# Reshaping a nanobody against the enamine deaminase RidA

Target, RidA: MTRVMTLAAPRPGGHYEQAIVAGNTVFVSGQLGVLRGEDPTRPLRAQTLFALANMEAVLIASGCDRSRVVKTTVYVSDIADWDEVNAAYADFFGHHRPARSVVPAGLLHFGAKLEIEAIAVI

Starting nanobody: QVQLVESGGGLVQSGDSLRLSCTASGRSISLDAMGWYRQAPGKRRELVADISNDGDTGYADSVKGRFTISRDNTKDTVYLQMNSLKPEDTAVYYCNALSYEDFSSYWGKGTQVTVSS

Predicted complex (target, then binder):
């Protein structure tokens, strides 16, 4: 079991790793749409792409990339945001279509509009 | 868009040093996080060292004390100084840049490092 740490993604702010690699499976911690102290009113598309970019930085440090993601869970503070999140998400993944759930979560840390966690295989 | 070109690889003997360079073109990398990765045949690609835009550095346990990452933003270049090389360091070494401007990751084509015993 391997703990993943890269300076290309935000340092963990709590009791968790950026990701854990178990065998050939990568478990990526939730990536928020904004960090502590950032403006949580930033546009939803920008927050979505930021979270996805941080997820990919962690995946790259784990030995894979976005093409190896098999499952995502997307937590949204407002389910009405589904279509806009989906559009940015689709742009990010392109032809790759991981298994996915989108879940209304209520208030997210730092007022973020979304948080994304992922499972990938190396 | 950014293009990354690695140089400085080669064949050396155990105990030798090499310095790798990664030079960017197309845009400044001064705000990007930069990293060196390596992949030996039949093995997973692994992070060797990374450096933040502020100059903070991180290293894999296998290279701590032997390798040093640095950056020169005036030349858009990242370096990896590799001292006390071991046969286990044999791999293709890749430079990576993560851009939060366009939310993309960029890779060089790699440079081969071969360490004979």

The site combines a loop near RidA's N-terminus, Met5 to Ala8, with a helical face bearing Ala53, Ala57, Ile60 and Ala61. The nanobody's CDR1 and CDR2 meet the loop, while CDR3 and the framework span loop and helix. Numbering is sequential along each chain, with no antibody scheme applied. All structures and binding outcomes here are computed predictions, not measurements.

## Leu103

The first candidate puts leucine in place of Phe103, a CDR3 residue resting on target Leu49, Phe50 and Ala53. This is expected to hurt, so the starting design stays. Leucine adds a backbone hydrogen bond to target Arg66, but both it and the binder's Tyr100 lose target Phe50, probably the greater cost.

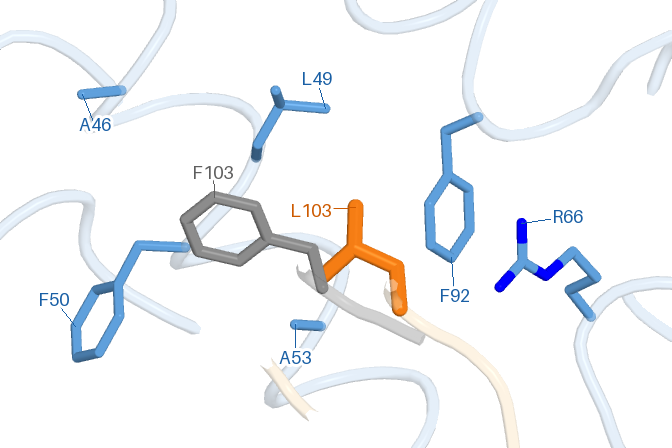
Leucine in place of Phe103 near target Leu49, Phe50, Ala53 and Arg66, with the old side chain gray, the new orange and the target blue. The close-ups each come from a single predicted structure, whose polar contacts are dashed; the text counts only contacts that most of the models share.

## Glu56

In CDR2, glutamate goes in place of Asp56, which forms a salt bridge with target Arg11. The calculation sees little difference, and aspartate stays. Glutamate reaches target Leu7 and keeps the bridge, so the extra length apparently adds little.

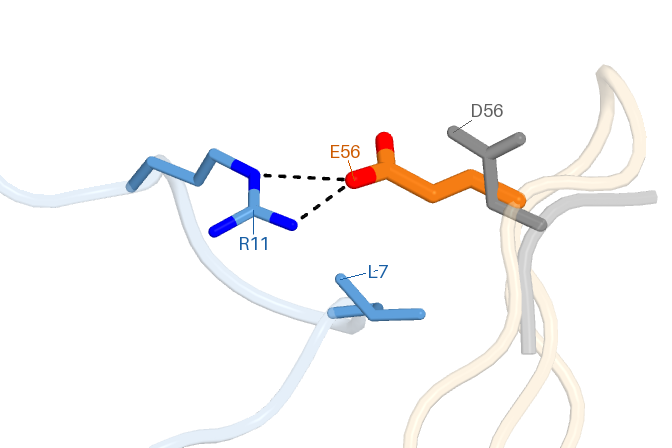
Glutamate in place of Asp56, with target Leu7 and Arg11.

## Val33, Leu103 and His105

This candidate has valine in place of Ala33, leucine in place of Phe103 and histidine in place of Ser105. In CDR1, Ala33 touches target Ala8; in CDR3, Phe103 covers the helix and Ser105 grazes target Glu56 and Ile60. The result is a predicted gain, making this the best design so far.

Val33 reaches target Leu7 as well as Ala8, His105 lies against target Ala57 and Ile60, and Leu103 retains only target Ala53. The binder's Arg44 and Tyr100 lose hydrogen bonds to the target backbone. Since leucine alone was disfavored, fuller packing at 33 or 105 plausibly compensates, though neither is tested separately.

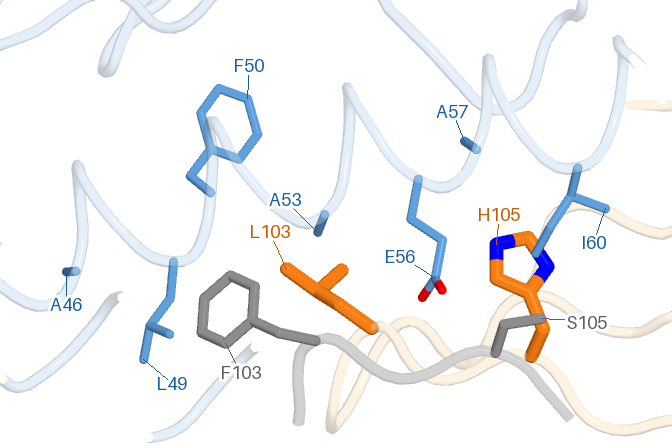
Leucine in place of Phe103 and histidine in place of Ser105, near target Phe50, Ala53, Ala57 and Ile60.

## Phe100

Next comes phenylalanine in place of Tyr100, a CDR3 residue that now has no steady hold on the target. The predicted loss is large, and tyrosine stays. Phenylalanine makes no steady contact either, so the contacts do not explain why removing a hydroxyl matters.

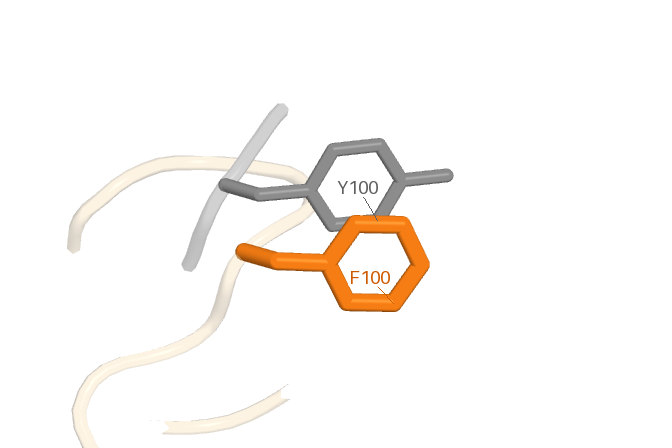
Phenylalanine in place of Tyr100, with no target residue close enough to draw.

## Leu51, Asn52 and Gly56

Here CDR2 takes leucine in place of Ile51, asparagine in place of Ser52 and glycine in place of Asp56, all now only brushing target Leu7. The calculation strongly disfavors the set, which is dropped. No reliable docking emerges; the loop's shape may have been disturbed.

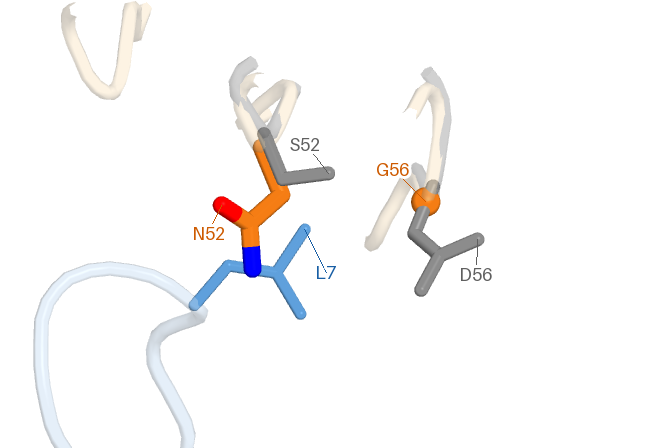
Asparagine in place of Ser52 and glycine in place of Asp56, laid onto the earlier pose beside target Leu7.

## Asn58

Asparagine goes in place of Gly58, a CDR2 residue that scarcely reaches target Leu7. This is predicted to stabilize the complex and joins the best design so far. Asn58 lies against Leu7 and hydrogen-bonds to the backbone of target Met5. A short amide seems well suited to a loop offering both a greasy side chain and exposed peptide groups.

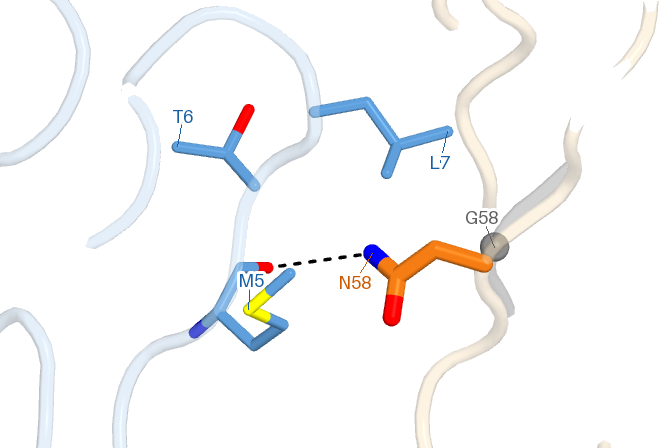
Asparagine in place of Gly58, with target Met5, Thr6 and Leu7.

## Asp52, Trp56 and Thr58

This candidate carries aspartate in place of Ser52 and tryptophan in place of Asp56, both marginal to target Leu7, plus threonine in place of Asn58, the partner of target Met5. It is expected to hurt badly and is set aside. Asp52 meets target Leu7, Trp56 target Arg11, and Thr58 target Met5 and Leu7. The backbone hydrogen bond is gone, however, and a charge beside leucine may add to the cost.

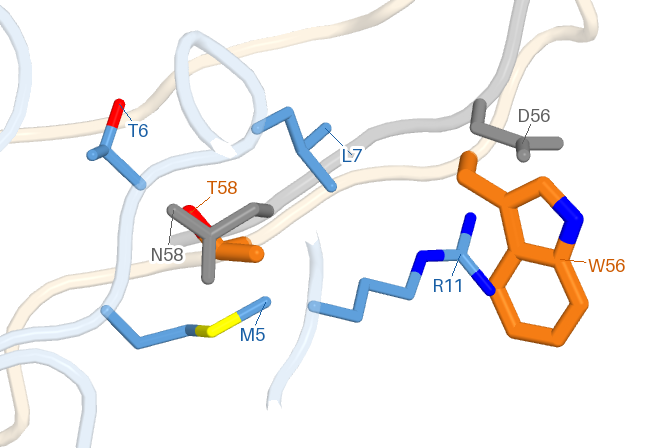
Threonine in place of Asn58 and tryptophan in place of Asp56, near target Met5, Leu7 and Arg11.

## Tyr51, Glu56 and Asn57

Tyrosine goes in place of Ile51, glutamate in place of Asp56 and asparagine in place of Thr57, all on the fringe of target Leu7. A large predicted loss rules them out, and the binding pose becomes uncertain. Glu56 was neutral earlier, so suspicion falls on the other two.

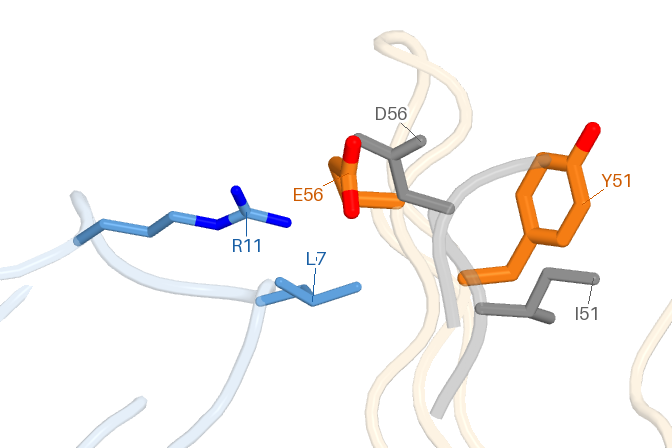
Glutamate in place of Asp56 and tyrosine in place of Ile51, with target Leu7 and Arg11.

## Glu56, Tyr98 and Leu102

Glutamate in place of Asp56 returns, with tyrosine in place of Leu98 and leucine in place of Asp102 in CDR3. Of the old residues, only Leu98 makes real contact, with target Ala8. Predicted binding is essentially unchanged, and nothing is adopted. Glu56 pairs with target Arg11, Tyr98 keeps Ala8, and Leu102 finds no steady partner. The bridge may be too exposed to water to contribute much.

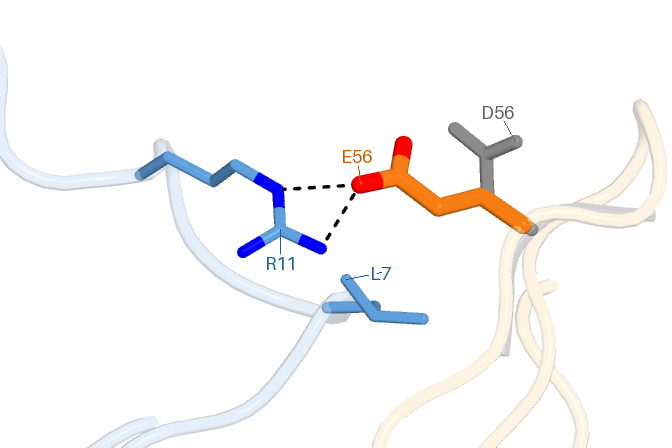
Glutamate in place of Asp56, beside target Leu7 and Arg11.

## Thr33, Arg57 and Ser58

Now we have threonine in place of Val33, arginine in place of Thr57 and serine in place of Asn58. Val33 covers target Leu7 and Ala8, Thr57 skims Leu7, and Asn58 binds target Met5. The set is predicted to destabilize the complex severely and is discarded. Arg57 remains peripheral, Thr33 brings a hydroxyl to a nonpolar patch, and Ser58 loses the Met5 bond; any could contribute.

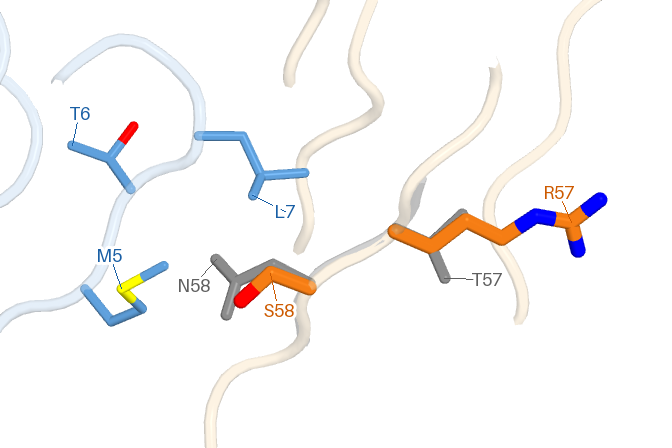
Serine in place of Asn58 and arginine in place of Thr57, with target Met5, Thr6 and Leu7.

## Ile56, Trp58 and Tyr98

Isoleucine goes in place of the peripheral Asp56, tryptophan in place of Asn58 by target Met5, and tyrosine in place of Leu98 over target Ala8. The calculation disfavors them, and none is kept. Ile56 stays marginal and Tyr98 holds Ala8. Trp58 covers target Met5 and Leu7 without the hydrogen bond, suggesting that bulk is a poor substitute.

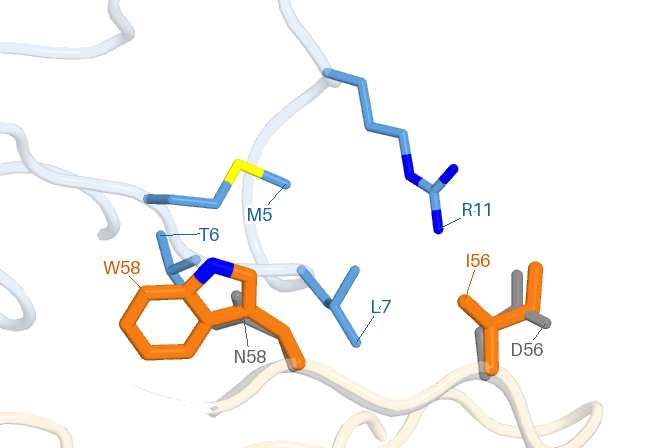
Tryptophan in place of Asn58 and isoleucine in place of Asp56, near target Met5, Leu7 and Arg11.

## Phe33, Asp51 and Val58

Around target Leu7, this candidate puts phenylalanine in place of Val33, aspartate in place of the barely engaged Ile51 and valine in place of Asn58. A steep predicted loss excludes it, with no dependable pose. Position 51 usually faces into a nanobody's fold, where a charge could be disruptive, and valine cannot supply the amide's hydrogen bond.

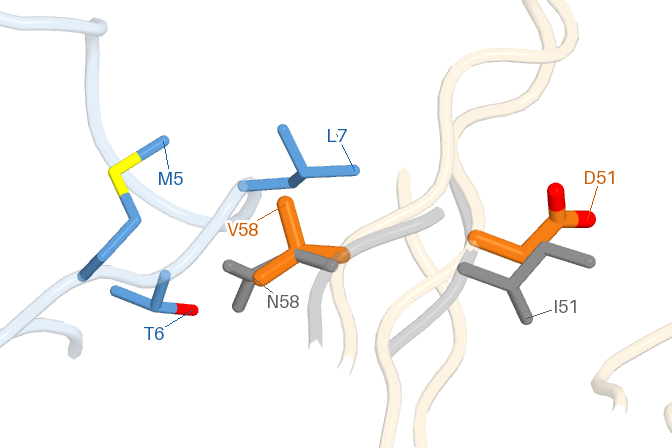
Valine in place of Asn58 and aspartate in place of Ile51, with target Met5, Thr6 and Leu7.

## Tyr33, Trp50 and Tyr58

Tyrosine goes in place of Val33, tryptophan in place of Asp50 and tyrosine in place of Asn58. All three old residues touch target Leu7; Asp50, in CDR2, also hydrogen-bonds to its backbone and to target Thr6. This is expected to hurt greatly and goes no further. The model cannot place the binder with assurance, perhaps because the rings crowd the loop and displace its polar partners.

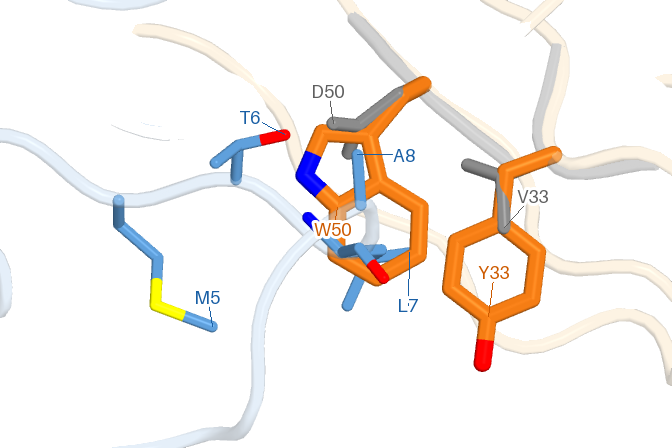
Tryptophan in place of Asp50 and tyrosine in place of Val33, laid onto the earlier pose by target Met5 through Ala8.

## Trp50, Met51 and Leu58

Tryptophan in place of Asp50 now accompanies methionine in place of Ile51 and leucine in place of Asn58, changing both hydrogen-bonding partners of target Met5 to Leu7. The candidate is heavily disfavored by the calculation and dropped. Its docking is unresolved, plausibly because those polar anchors are gone.

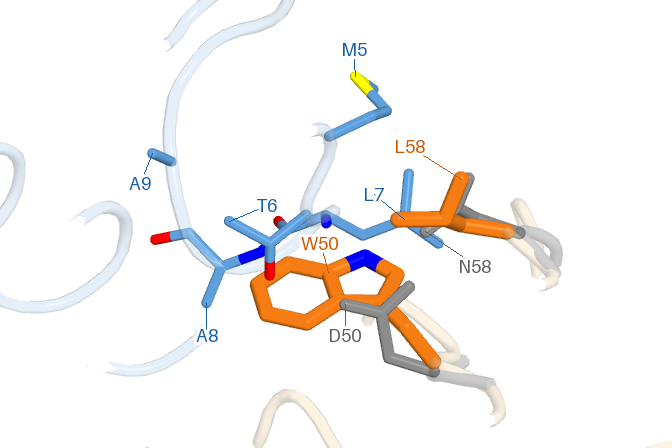
Tryptophan in place of Asp50 and leucine in place of Asn58, laid onto the earlier pose by target Met5 through Ala9.

## Glu54

Glutamate goes in place of Asp54, a CDR2 residue with no lasting target contact. A predicted loss leaves aspartate in position. Glutamate also finds no partner, and the binder's Arg44 gains a bond to the backbone of target Ser62, so the contacts offer no explanation.

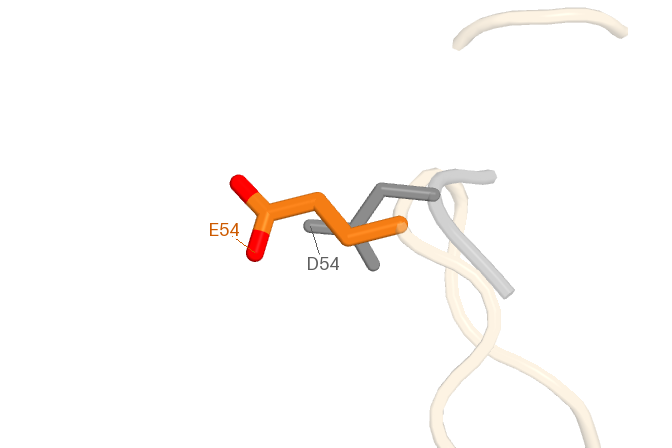
Glutamate in place of Asp54, with no target residue within drawing range.

## Ile50, Leu56 and Val57

This candidate has isoleucine in place of Asp50, the partner of target Thr6 and Leu7, with leucine in place of Asp56 and valine in place of Thr57 at the periphery. It is predicted to destabilize the complex greatly and is rejected. No trustworthy pose appears; isoleucine's inability to hydrogen-bond is a likely contributor.

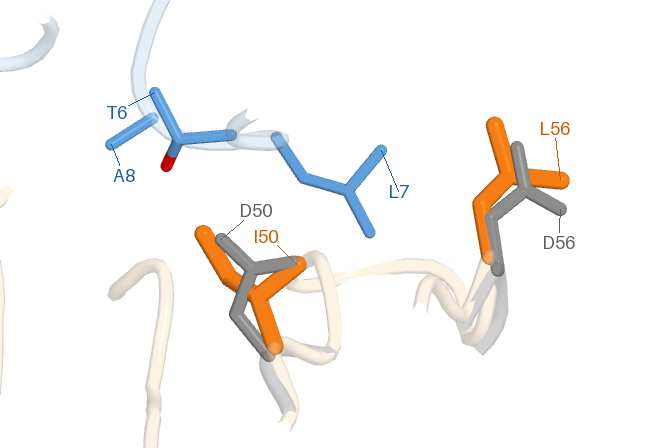
Isoleucine in place of Asp50 and leucine in place of Asp56, laid onto the earlier pose by target Thr6, Leu7 and Ala8.

## Phe33, Glu50 and Trp98

Along target Thr6 to Ala8, phenylalanine goes in place of Val33, glutamate in place of Asp50 and tryptophan in place of Leu98. The combination is expected to hurt and is not retained. Phe33 and Glu50 preserve their predecessors' contacts, and Trp98 extends to target Ala53 and Ala57. The binder's Tyr100 regains hydrogen bonds, but its Leu47 leaves target Thr6. Crowding is possible, though the contacts give no clear cause.

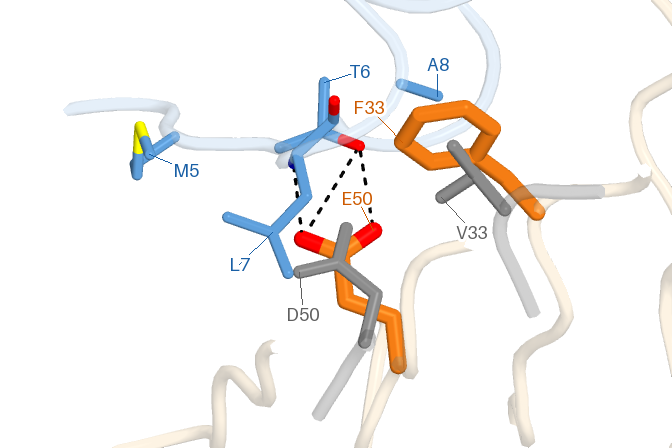
Glutamate in place of Asp50 and phenylalanine in place of Val33, with target Met5 through Ala8.

## Gln57

Glutamine goes in place of Thr57, which lightly brushes target Leu7. The predicted effect is negligible, so threonine stays. Glutamine is just as peripheral, which probably explains the indifference.

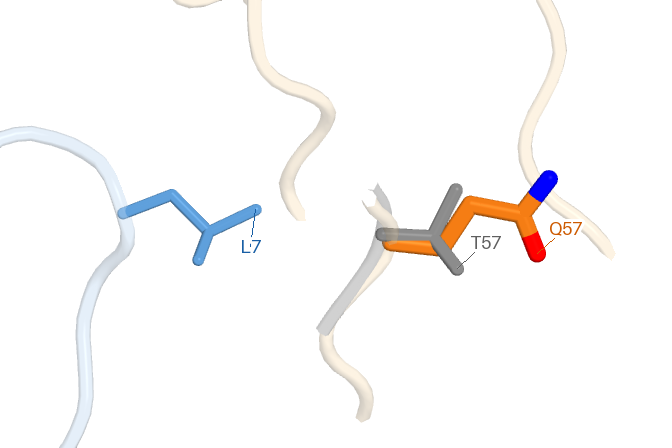
Glutamine in place of Thr57, beside target Leu7.

## The final design and what RidA wants

The best design overall carries Val33, Asn58, Leu103 and His105. It has a well-defined modelled interface and is predicted to bind far better than the start.

Final nanobody: QVQLVESGGGLVQSGDSLRLSCTASGRSISLDVMGWYRQAPGKRRELVADISNDGDTNYADSVKGRFTISRDNTKDTVYLQMNSLKPEDTAVYYCNALSYEDLSHYWGKGTQVTVSS

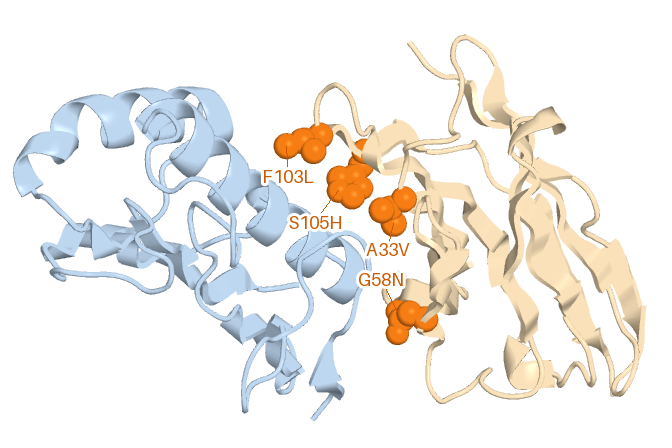
The final complex, target pale blue and binder pale orange, with side chains that differ from the start as orange spheres.

At RidA's loop, the predictions favor short polar anchors: binder Asp50 for target Thr6 and the Leu7 backbone, and binder Asn58 for the Met5 backbone. Beside them, they favor modest aliphatic side chains, binder Val33 and Leu98, over target Leu7 and Ala8.

The helix appears to want nonpolar cover. Binder Leu103 meets target Ala53, and His105 meets target Ala57 and Ile60. From the binder's framework, Tyr37 and Trp107 also cover target Ile60, while Leu47 spans target Thr6 and Ala61.

The predictions argue against hydrophobic or bulky replacements at binder positions 50 and 58, rings at 33 and changes to Ile51, although these were only tried in combinations. They also favor keeping the binder's Tyr100 and Asp54 despite their lack of steady contacts, and show little reward for pursuing a salt bridge to target Arg11.